# Tuning a minibinder against a nematode phosphatase

The target is a tyrosine-protein phosphatase domain-containing protein from Strongyloidoidea, and the binder has 66 residues. All structures and outcomes here are computed predictions, not binding measurements.

Target sequence: MTSSKSKEVIQKWVRSILEKGVTNLRKEFADNKRYFPKDITLTAFKEAHPLRKNRYKDVPMQDKGRVVLNFPGGTGDYIHANYVSTPNSEKRFICTQGPLENTVVDFYRMIMQEEIECIIMLCNLVEKGQPKCFLYWPDKKDETKKFDEFEVTCIDKGELEKAYPNILKTTLKIKSNYEGKKIEQIVRHIYWTDWPDRGVPSNTDSATTLLNYVRGTTKPILVHCSAGIGRTGSIVAIEYILEKFVNAESPESPIDIFKLIRDQRPYSIQTELQFLFVQKVILDLIIGRNRKKMDPKMLALLEKFDKEYEEACNQAL

Starting binder: NKRLIFFLYFYVIIFFIYYDDDDDDEFPYTLNKEMDKYYEEFKKFYKENGGDLDKLAEYLFKKFKK

Here is the predicted structure of the unmutated complex.
Amino acid sequence: MTSSKSKEVIQKWVRSILEKGVTNLRKEFADNKRYFPKDITLTAFKEAHPLRKNRYKDVPMQDKGRVVLNFPGGTGDYIHANYVSTPNSEKRFICTQGPLENTVVDFYRMIMQEEIECIIMLCNLVEKGQPKCFLYWPDKKDETKKFDEFEVTCIDKGELEKAYPNILKTTLKIKSNYEGKKIEQIVRHIYWTDWPDRGVPSNTDSATTLLNYVRGTTKPILVHCSAGIGRTGSIVAIEYILEKFVNAESPESPIDIFKLIRDQRPYSIQTELQFLFVQKVILDLIIGRNRKKMDPKMLALLEKFDKEYEEACNQAL
Amino acid sequence: NKRLIFFLYFYVIIFFIYYDDDDDDEFPYTLNKEMDKYYEEFKKFYKENGGDLDKLAEYLFKKFKK
Repeated sequence: MTSSKSKEVIQKWVRSILEKGVTNLRKEFADNKRYFPKDITLTAFKEAHPLRKNRYKDVPMQDKGRVVLNFPGGTGDYIHANYVSTPNSEKRFICTQGPLENTVVDFYRMIMQEEIECIIMLCNLVEKGQPKCFLYWPDKKDETKKFDEFEVTCIDKGELEKAYPNILKTTLKIKSNYEGKKIEQIVRHIYWTDWPDRGVPSNTDSATTLLNYVRGTTKPILVHCSAGIGRTGSIVAIEYILEKFVNAESPESPIDIFKLIRDQRPYSIQTELQFLFVQKVILDLIIGRNRKKMDPKMLALLEKFDKEYEEACNQAL
Repeated sequence: NKRLIFFLYFYVIIFFIYYDDDDDDEFPYTLNKEMDKYYEEFKKFYKENGGDLDKLAEYLFKKFKK
């Protein structure tokens, strides 16, 4: 049911992407870059803006699917965060903005409420001289930070793997003591340090390595960059496609997946390069270094794809 | 964990999607440490069982008590 169907689905996808090519993928993004879900409401987002709980005015948070806070502490039920579904789970991800100083308590309320096991951070604290995210965690071993009734301790810190010094793993122990209830939770903080804003990483296997590390989780994967849409949406799209393959199902077209994710979190996947990167990660994973088995027509299309992808990345520098 | 087993199966499929029996290329991407230790075992099982991915999938389910 199974292995031959899976191979067929994967090979058909590779053929489809390579026949479309970089030029047509760029055109699809350009034609749809303003896609915005219809008939959504933004009531909580608008009410929260005067409270300075939204990092960016122009990055909306729709009411449907938002994380509604019900854990003690903080003020109200709002955080700029929502559940994003993948083929295998309605709540595979929580996509959120980089925490502000005044929303860190709400961020930890969400972590405890949702029993988060892993946080993926895709931005730096400062990028091109601009603040992008508050330092919401202790980043030195044995350091403890206190945020209201949350105590957060860095119990271990290191590289995710020696081959990936650009990805840091920090093990956090989070304690809360609201209303006499003591709750303790271990959370792994996975920080990809060199994904440029509005650009793409220099290599693609960091994305698959990172996703492999968090794939065993059963609770939502908490993922953020600065706004929680561009780099964040790209990671969601990659896992979406991988889950389809795991199910032996044909993924929707690249632009349809883009729209499906934007229907859940508006403006997800911000740039042509991020859109291309999603496809390139999947191609590199499937084909890797074993391309000598491809028929000559497909190999020629692959070489053209890689050349044009690199040209697009260099043009954006 | 069921999700990990299904992804392990997927990684085995993509390794063999373009596999050449005389090819000794290493798998190009790091799996988590638990999955990596089984890679050579699964490759060996696959070759010894006539390149049958469905037999490998059944073997994986039995091995991980599913």

The binder's first helix lays Phe7, Phe10 and Ile14 across a patch formed by target Ile10, Leu242, Phe245, Val246, Leu285 and Ile286. An acidic binder loop follows, passing target Lys293 and continuing toward target Asn212, while the third helix touches target Ser3.

Each candidate carries mutations in the binder and is compared with the working design, the best so far.

## D20Y/D23Q/D25Y

Problem: Binder Asp20 rests against target Lys293, while Asp23 and Asp25 graze the target around Asn290. Is D20Y/D23Q/D25Y predicted to bind more or less avidly than the starting design?

Solution: Far less avidly, and the candidate is dropped. The model cannot place it reliably. Removing three negative charges beside a basic target loop may be responsible.

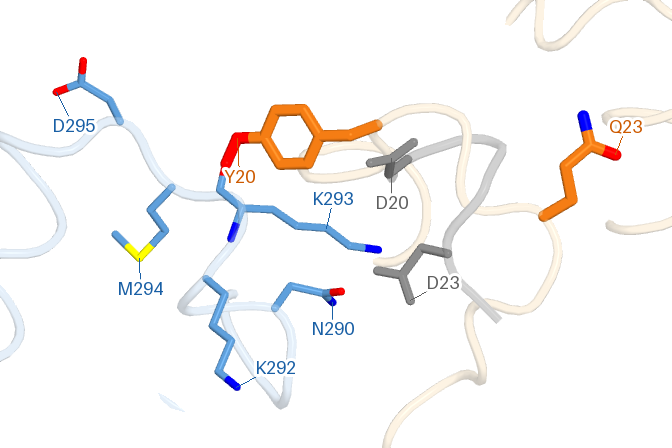
D20Y and D23Q near target Asn290, Lys292 and Lys293, with old side chains gray, new ones orange and target residues blue. Throughout, dashed lines are the polar contacts of just the one model drawn; a bond that most other predictions lack is treated as absent in the text.

## F6R/F16D/Y19G

Problem: Binder Phe6 lies against target Val246, Phe16 has no lasting contact, and Tyr19 brushes target Lys293. Is F6R/F16D/Y19G deleterious to predicted binding?

Solution: No, it is highly advantageous and becomes the working design. Arg6 keeps the Val246 contact and hydrogen-bonds to target Asn247. Asp16 forms a salt bridge with target Lys7 and a backbone hydrogen bond to Lys293, while Gly19 makes only glancing contacts. The new polar pairings plausibly help, though no mutation is tested alone.

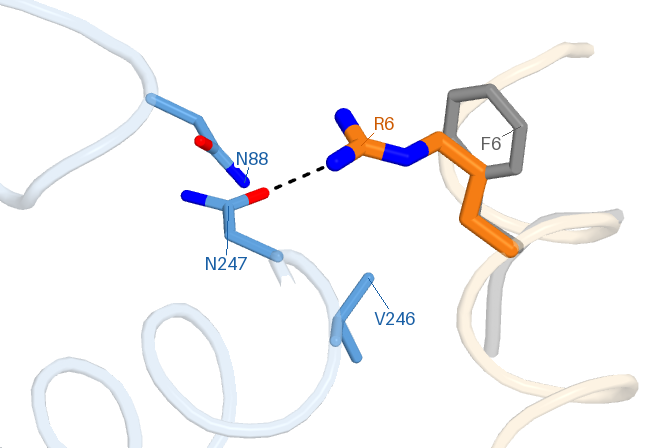
F6R beside target Val246 and Asn247.

## D16E/D22R/D25E

Problem: Binder Asp16 pairs with target Lys7, Asp22 has no steady partner, and Asp25 grazes target Asn290. What is the predicted binding consequence of D16E/D22R/D25E?

Solution: Decline. The working design stands. Glu16 preserves the salt bridge, and neither Arg22 nor Glu25 engages the target. The contacts offer little explanation, although Arg22 makes the loop less acidic.

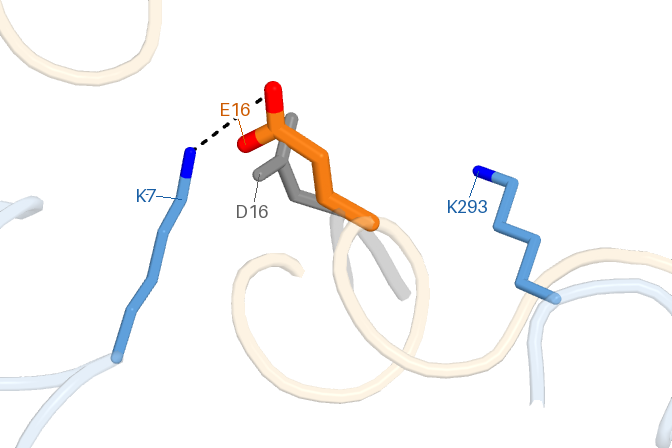
D16E with target Lys7 and Lys293.

## I17L/Y29K

Problem: Binder Ile17 sits against target Lys7, Ile10 and Gln11, and Tyr29 against target Thr208 and Leu285. Is I17L/Y29K expected to increase affinity?

Solution: Yes, an increase is expected, and both mutations are kept. Leu17 retains the same partners, while Lys29 trades the ring's packing for a backbone hydrogen bond to target Asn212. Binder Leu31 now reaches target Glu161 and Tyr164, so a resettled loop may contribute.

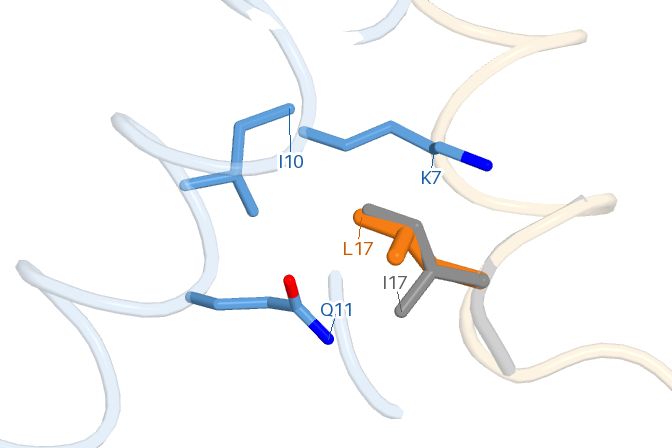
I17L against target Lys7, Ile10 and Gln11.

## N1S/L53M

Problem: Binder Asn1 hydrogen-bonds to the backbone of target Gly216, and Leu53 touches target Ser3. Characterise the predicted outcome of N1S/L53M.

Solution: Impaired binding, so neither mutation is kept. Met53 still touches Ser3, but Ser1 loses the hydrogen bond, perhaps because it is too short.

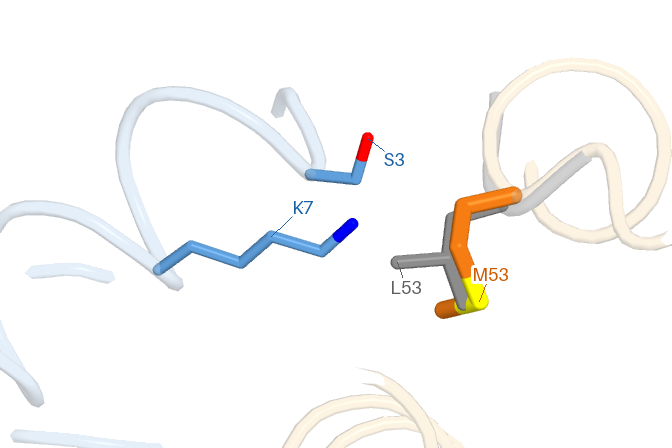
L53M near target Ser3 and Lys7.

## L4E/F10L/T30D

Problem: Binder Leu4 contacts target Arg215 and Gly216, and Phe10 contacts target Ile10, Leu242, Phe245 and Val246. Thr30 skims target Thr209, Asn212 and Tyr213. Is L4E/F10L/T30D predicted to bind more or less avidly?

Solution: Far less avidly, and it is discarded. Glu4 loses Arg215, and Leu10 loses Ile10 and Leu242. Asp30 meets target Thr209 and Glu161, a like charge, while binder Leu31 loses Glu161 and Tyr164. Any of the three mutations could contribute.

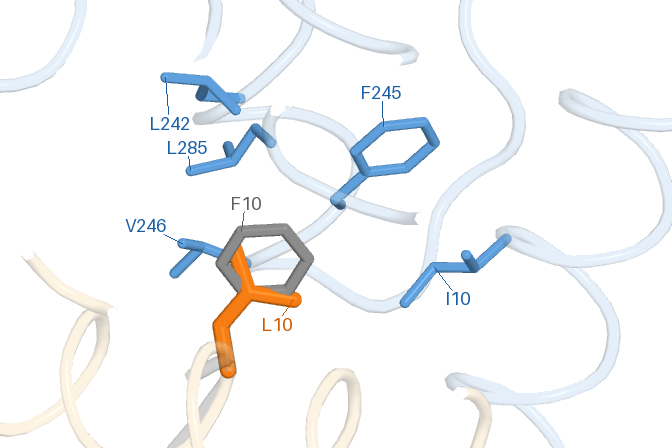
F10L among target Ile10, Leu242, Phe245 and Val246.

## F10L/T30D

Problem: With binder Leu4 left alone, the mutations fall on Phe10 in the hydrophobic patch and Thr30 near target Thr209. Is F10L/T30D deleterious to predicted binding?

Solution: Yes, severely, and the working design stays. Leu10 again reaches only target Phe245 and Val246, while Asp30 lies against target Tyr164 and Thr209. A large loss evidently does not require L4E.

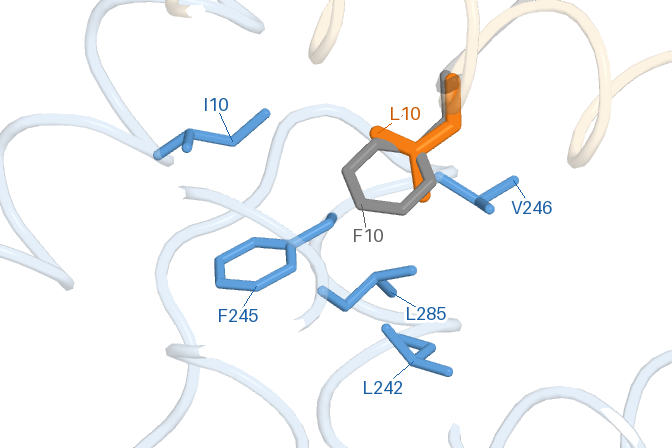
F10L facing target Leu242, Phe245 and Val246.

## L4E/T30D

Problem: Binder Phe10 stays, while Leu4, against target Arg215 and Gly216, changes along with the lightly touching Thr30. What verdict describes the predicted effect of L4E/T30D on binding?

Solution: Decline. The candidate is set aside. Glu4 touches only Gly216. Asp30 hydrogen-bonds to target Tyr164 and Thr209, but binder Leu31 loses both residues. The new bonds may not repay the lost packing.

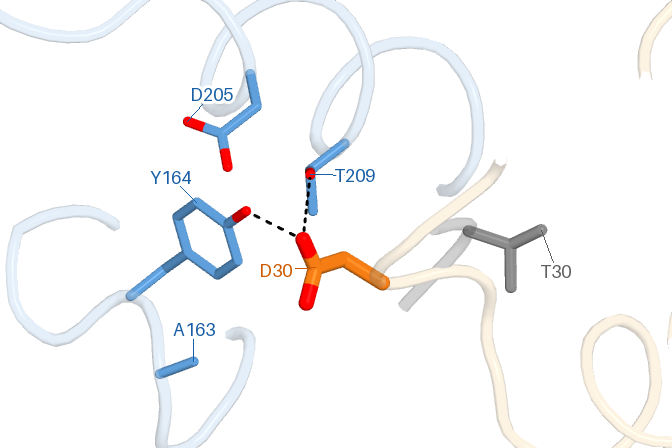
T30D near target Tyr164, Asp205 and Thr209, with the old binder laid onto the new pose.

## F10L/D22E

Problem: Binder Phe10 spans the hydrophobic patch, whereas Asp22 has no regular target partner. Is F10L/D22E expected to increase affinity?

Solution: No, essentially no change is expected, and the working design remains. Leu10 again gives up target Ile10 and Leu242, and Glu22 stays unengaged. Leucine thus seems tolerable here, which casts suspicion on T30D in the earlier losses.

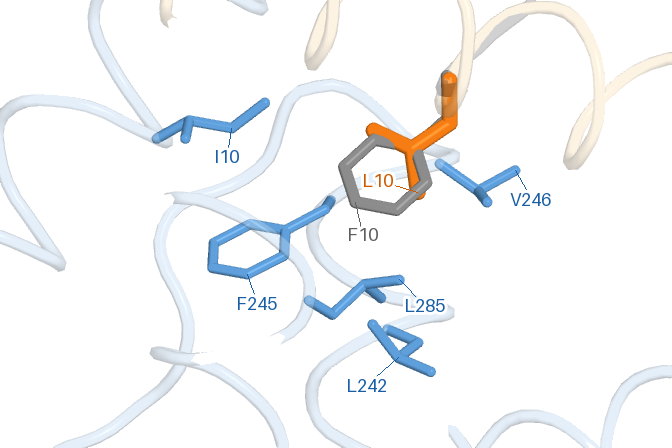
F10L with target Ile10, Leu242, Phe245 and Val246.

## T30D/F61E

Problem: Binder Thr30 skims the target around Asn212, and Phe61, in the third helix, makes no steady target contact. Characterise the predicted outcome of T30D/F61E.

Solution: Impaired binding, and the pair is dropped. Glu61 finds no partner. Asp30 touches target Tyr164, while binder Leu31 loses target Glu161, Tyr164 and Thr209. Aspartate may unsettle this loop, though Glu61 could also disturb the binder's fold.

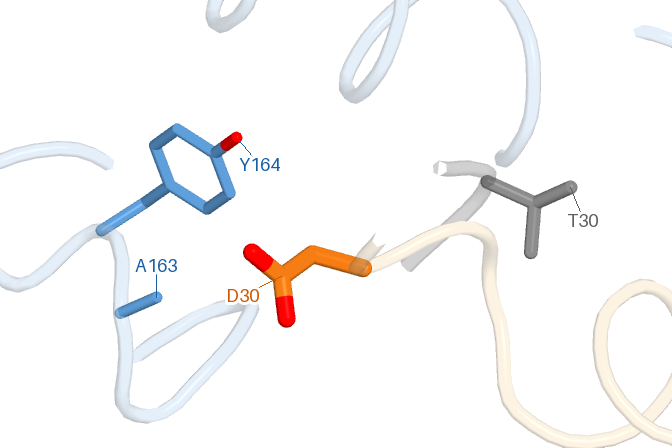
T30D beside target Ala163 and Tyr164, with the old binder overlaid on the new pose.

## F10D/D20N

Problem: Binder Phe10 occupies the hydrophobic patch, and Asp20 now forms a salt bridge with target Lys292. Is F10D/D20N predicted to bind more or less avidly?

Solution: Far less avidly, and it is discarded. No trustworthy pose emerges. Burying a carboxylate among nonpolar side chains is probably costly, and neutral Asn20 cannot form a salt bridge.

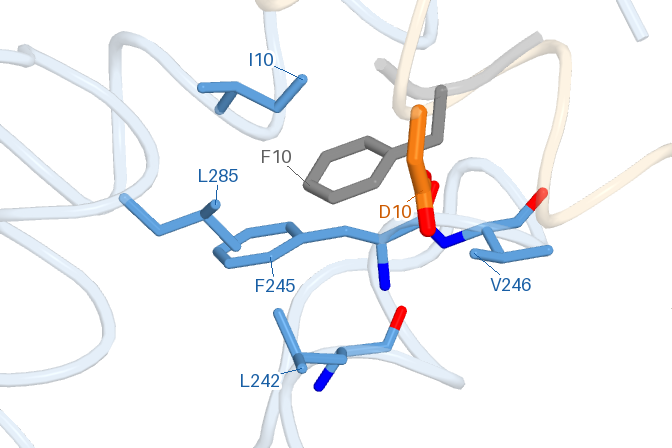
F10D near target Leu242, Phe245 and Val246, with the variant laid onto the earlier design's pose.

## L17T/M35Q

Problem: Binder Leu17 nestles against target Lys7, Ile10 and Gln11, and Met35 brushes target Asn212. Is L17T/M35Q deleterious to predicted binding?

Solution: Yes, strongly, so neither mutation survives. Thr17 retains only Gln11, Gln35 stays peripheral, and binder Leu4 and Phe7 also lose contacts. A small polar residue probably cannot fill the space that leucine or isoleucine occupies.

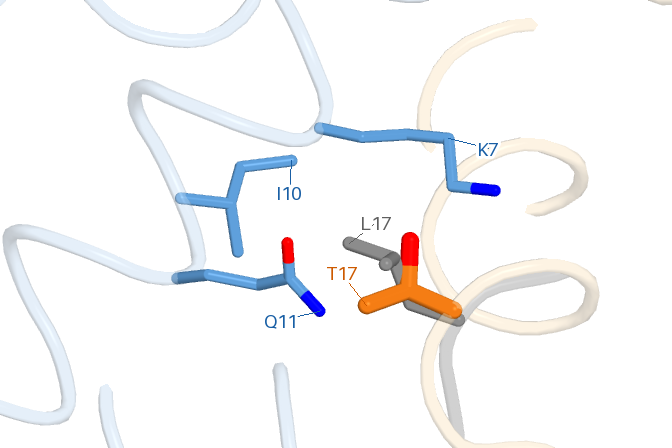
L17T beside target Lys7, Ile10 and Gln11.

## R3Y/D21Q

Problem: Binder Arg3 lies against target Arg92 and Arg215 and hydrogen-bonds to the backbone of target Thr217. Binder Asp21 forms a salt bridge with target Lys293. Sum up the predicted binding consequence of R3Y/D21Q.

Solution: Improvement. This becomes the working design. Tyr3 rests on target Arg215, Glu243 and Val246 and hydrogen-bonds to target Glu239, while Gln21 merely grazes Lys293. Relieving repulsion from Arg92 and adding ring contacts may outweigh the lost salt bridge.

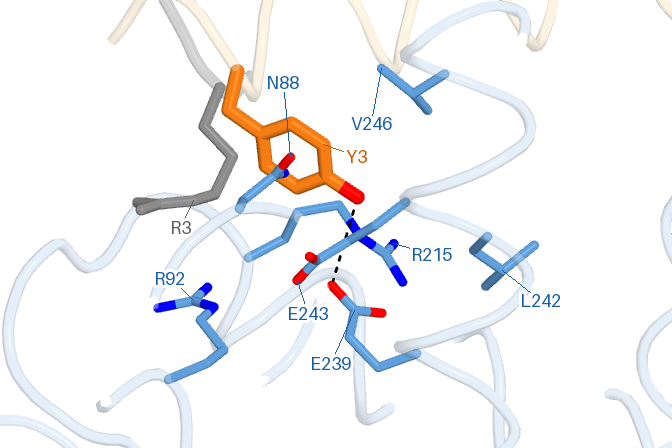
R3Y among target Arg92, Arg215, Glu239, Glu243 and Val246.

## F10L/T30D with Tyr3 and Gln21

Problem: Binder Phe10 still covers the hydrophobic patch, and Thr30 now makes a backbone hydrogen bond to target Asn212. Is F10L/T30D expected to increase affinity in this setting?

Solution: No, a decrease is expected, and the working design holds. Leu10 sheds target Ile10 and Leu242 as before, and Asp30 loses the hydrogen bond. Aspartate again seems a poor fit for this loop.

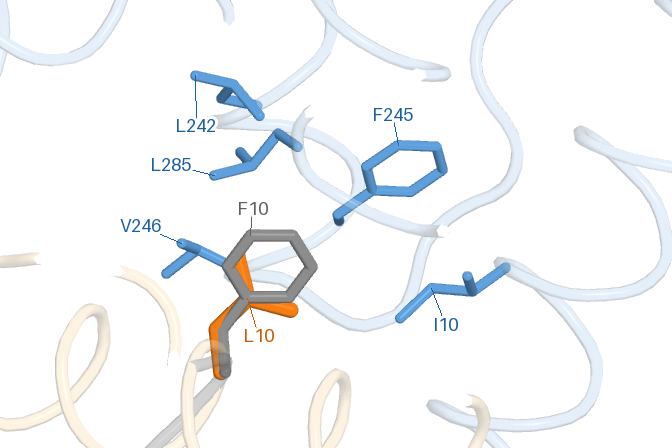
F10L against target Phe245 and Val246, with Ile10 and Leu242 nearby.

## What this target wants

The best design carries R3Y/F6R/F16D/I17L/Y19G/D21Q/Y29K. It has a confidently modelled interface and is predicted to bind far better than the start.

Final binder: NKYLIRFLYFYVIIFDLYGDQDDDDEFPKTLNKEMDKYYEEFKKFYKENGGDLDKLAEYLFKKFKK

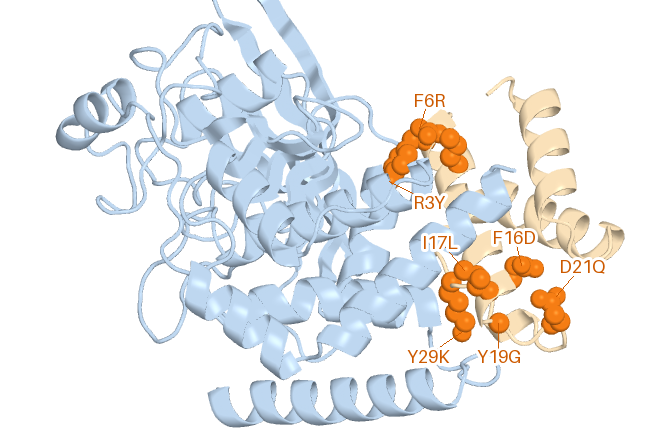
The final complex, with the target pale blue, the binder pale orange and side chains that differ from the start as orange spheres.

The predictions favor a hydrophobic helix face, with binder Phe7, Phe10 and Ile14 covering the patch around target Leu242, Val246 and Leu285. Position 10 appears to accept leucine, and position 17 suits a bulky aliphatic side chain against target Ile10.

Around that core, they favor complementary polar groups on the binder: Tyr3 toward target Glu239, Arg6 toward target Asn247, and Asp16 and Asp20 toward target Lys7 and Lys292. Binder Asn1 and Tyr11 add hydrogen bonds, and Leu31 anchors the loop against target Tyr164.

They disfavor a charge at binder position 10, a small polar residue at 17, a positive charge beside target Arg92, and loss of Asp20. Every candidate with Asp30 also fares worse, even when it gains hydrogen bonds. Because the mutations always come in groups, each of these preferences remains an inference.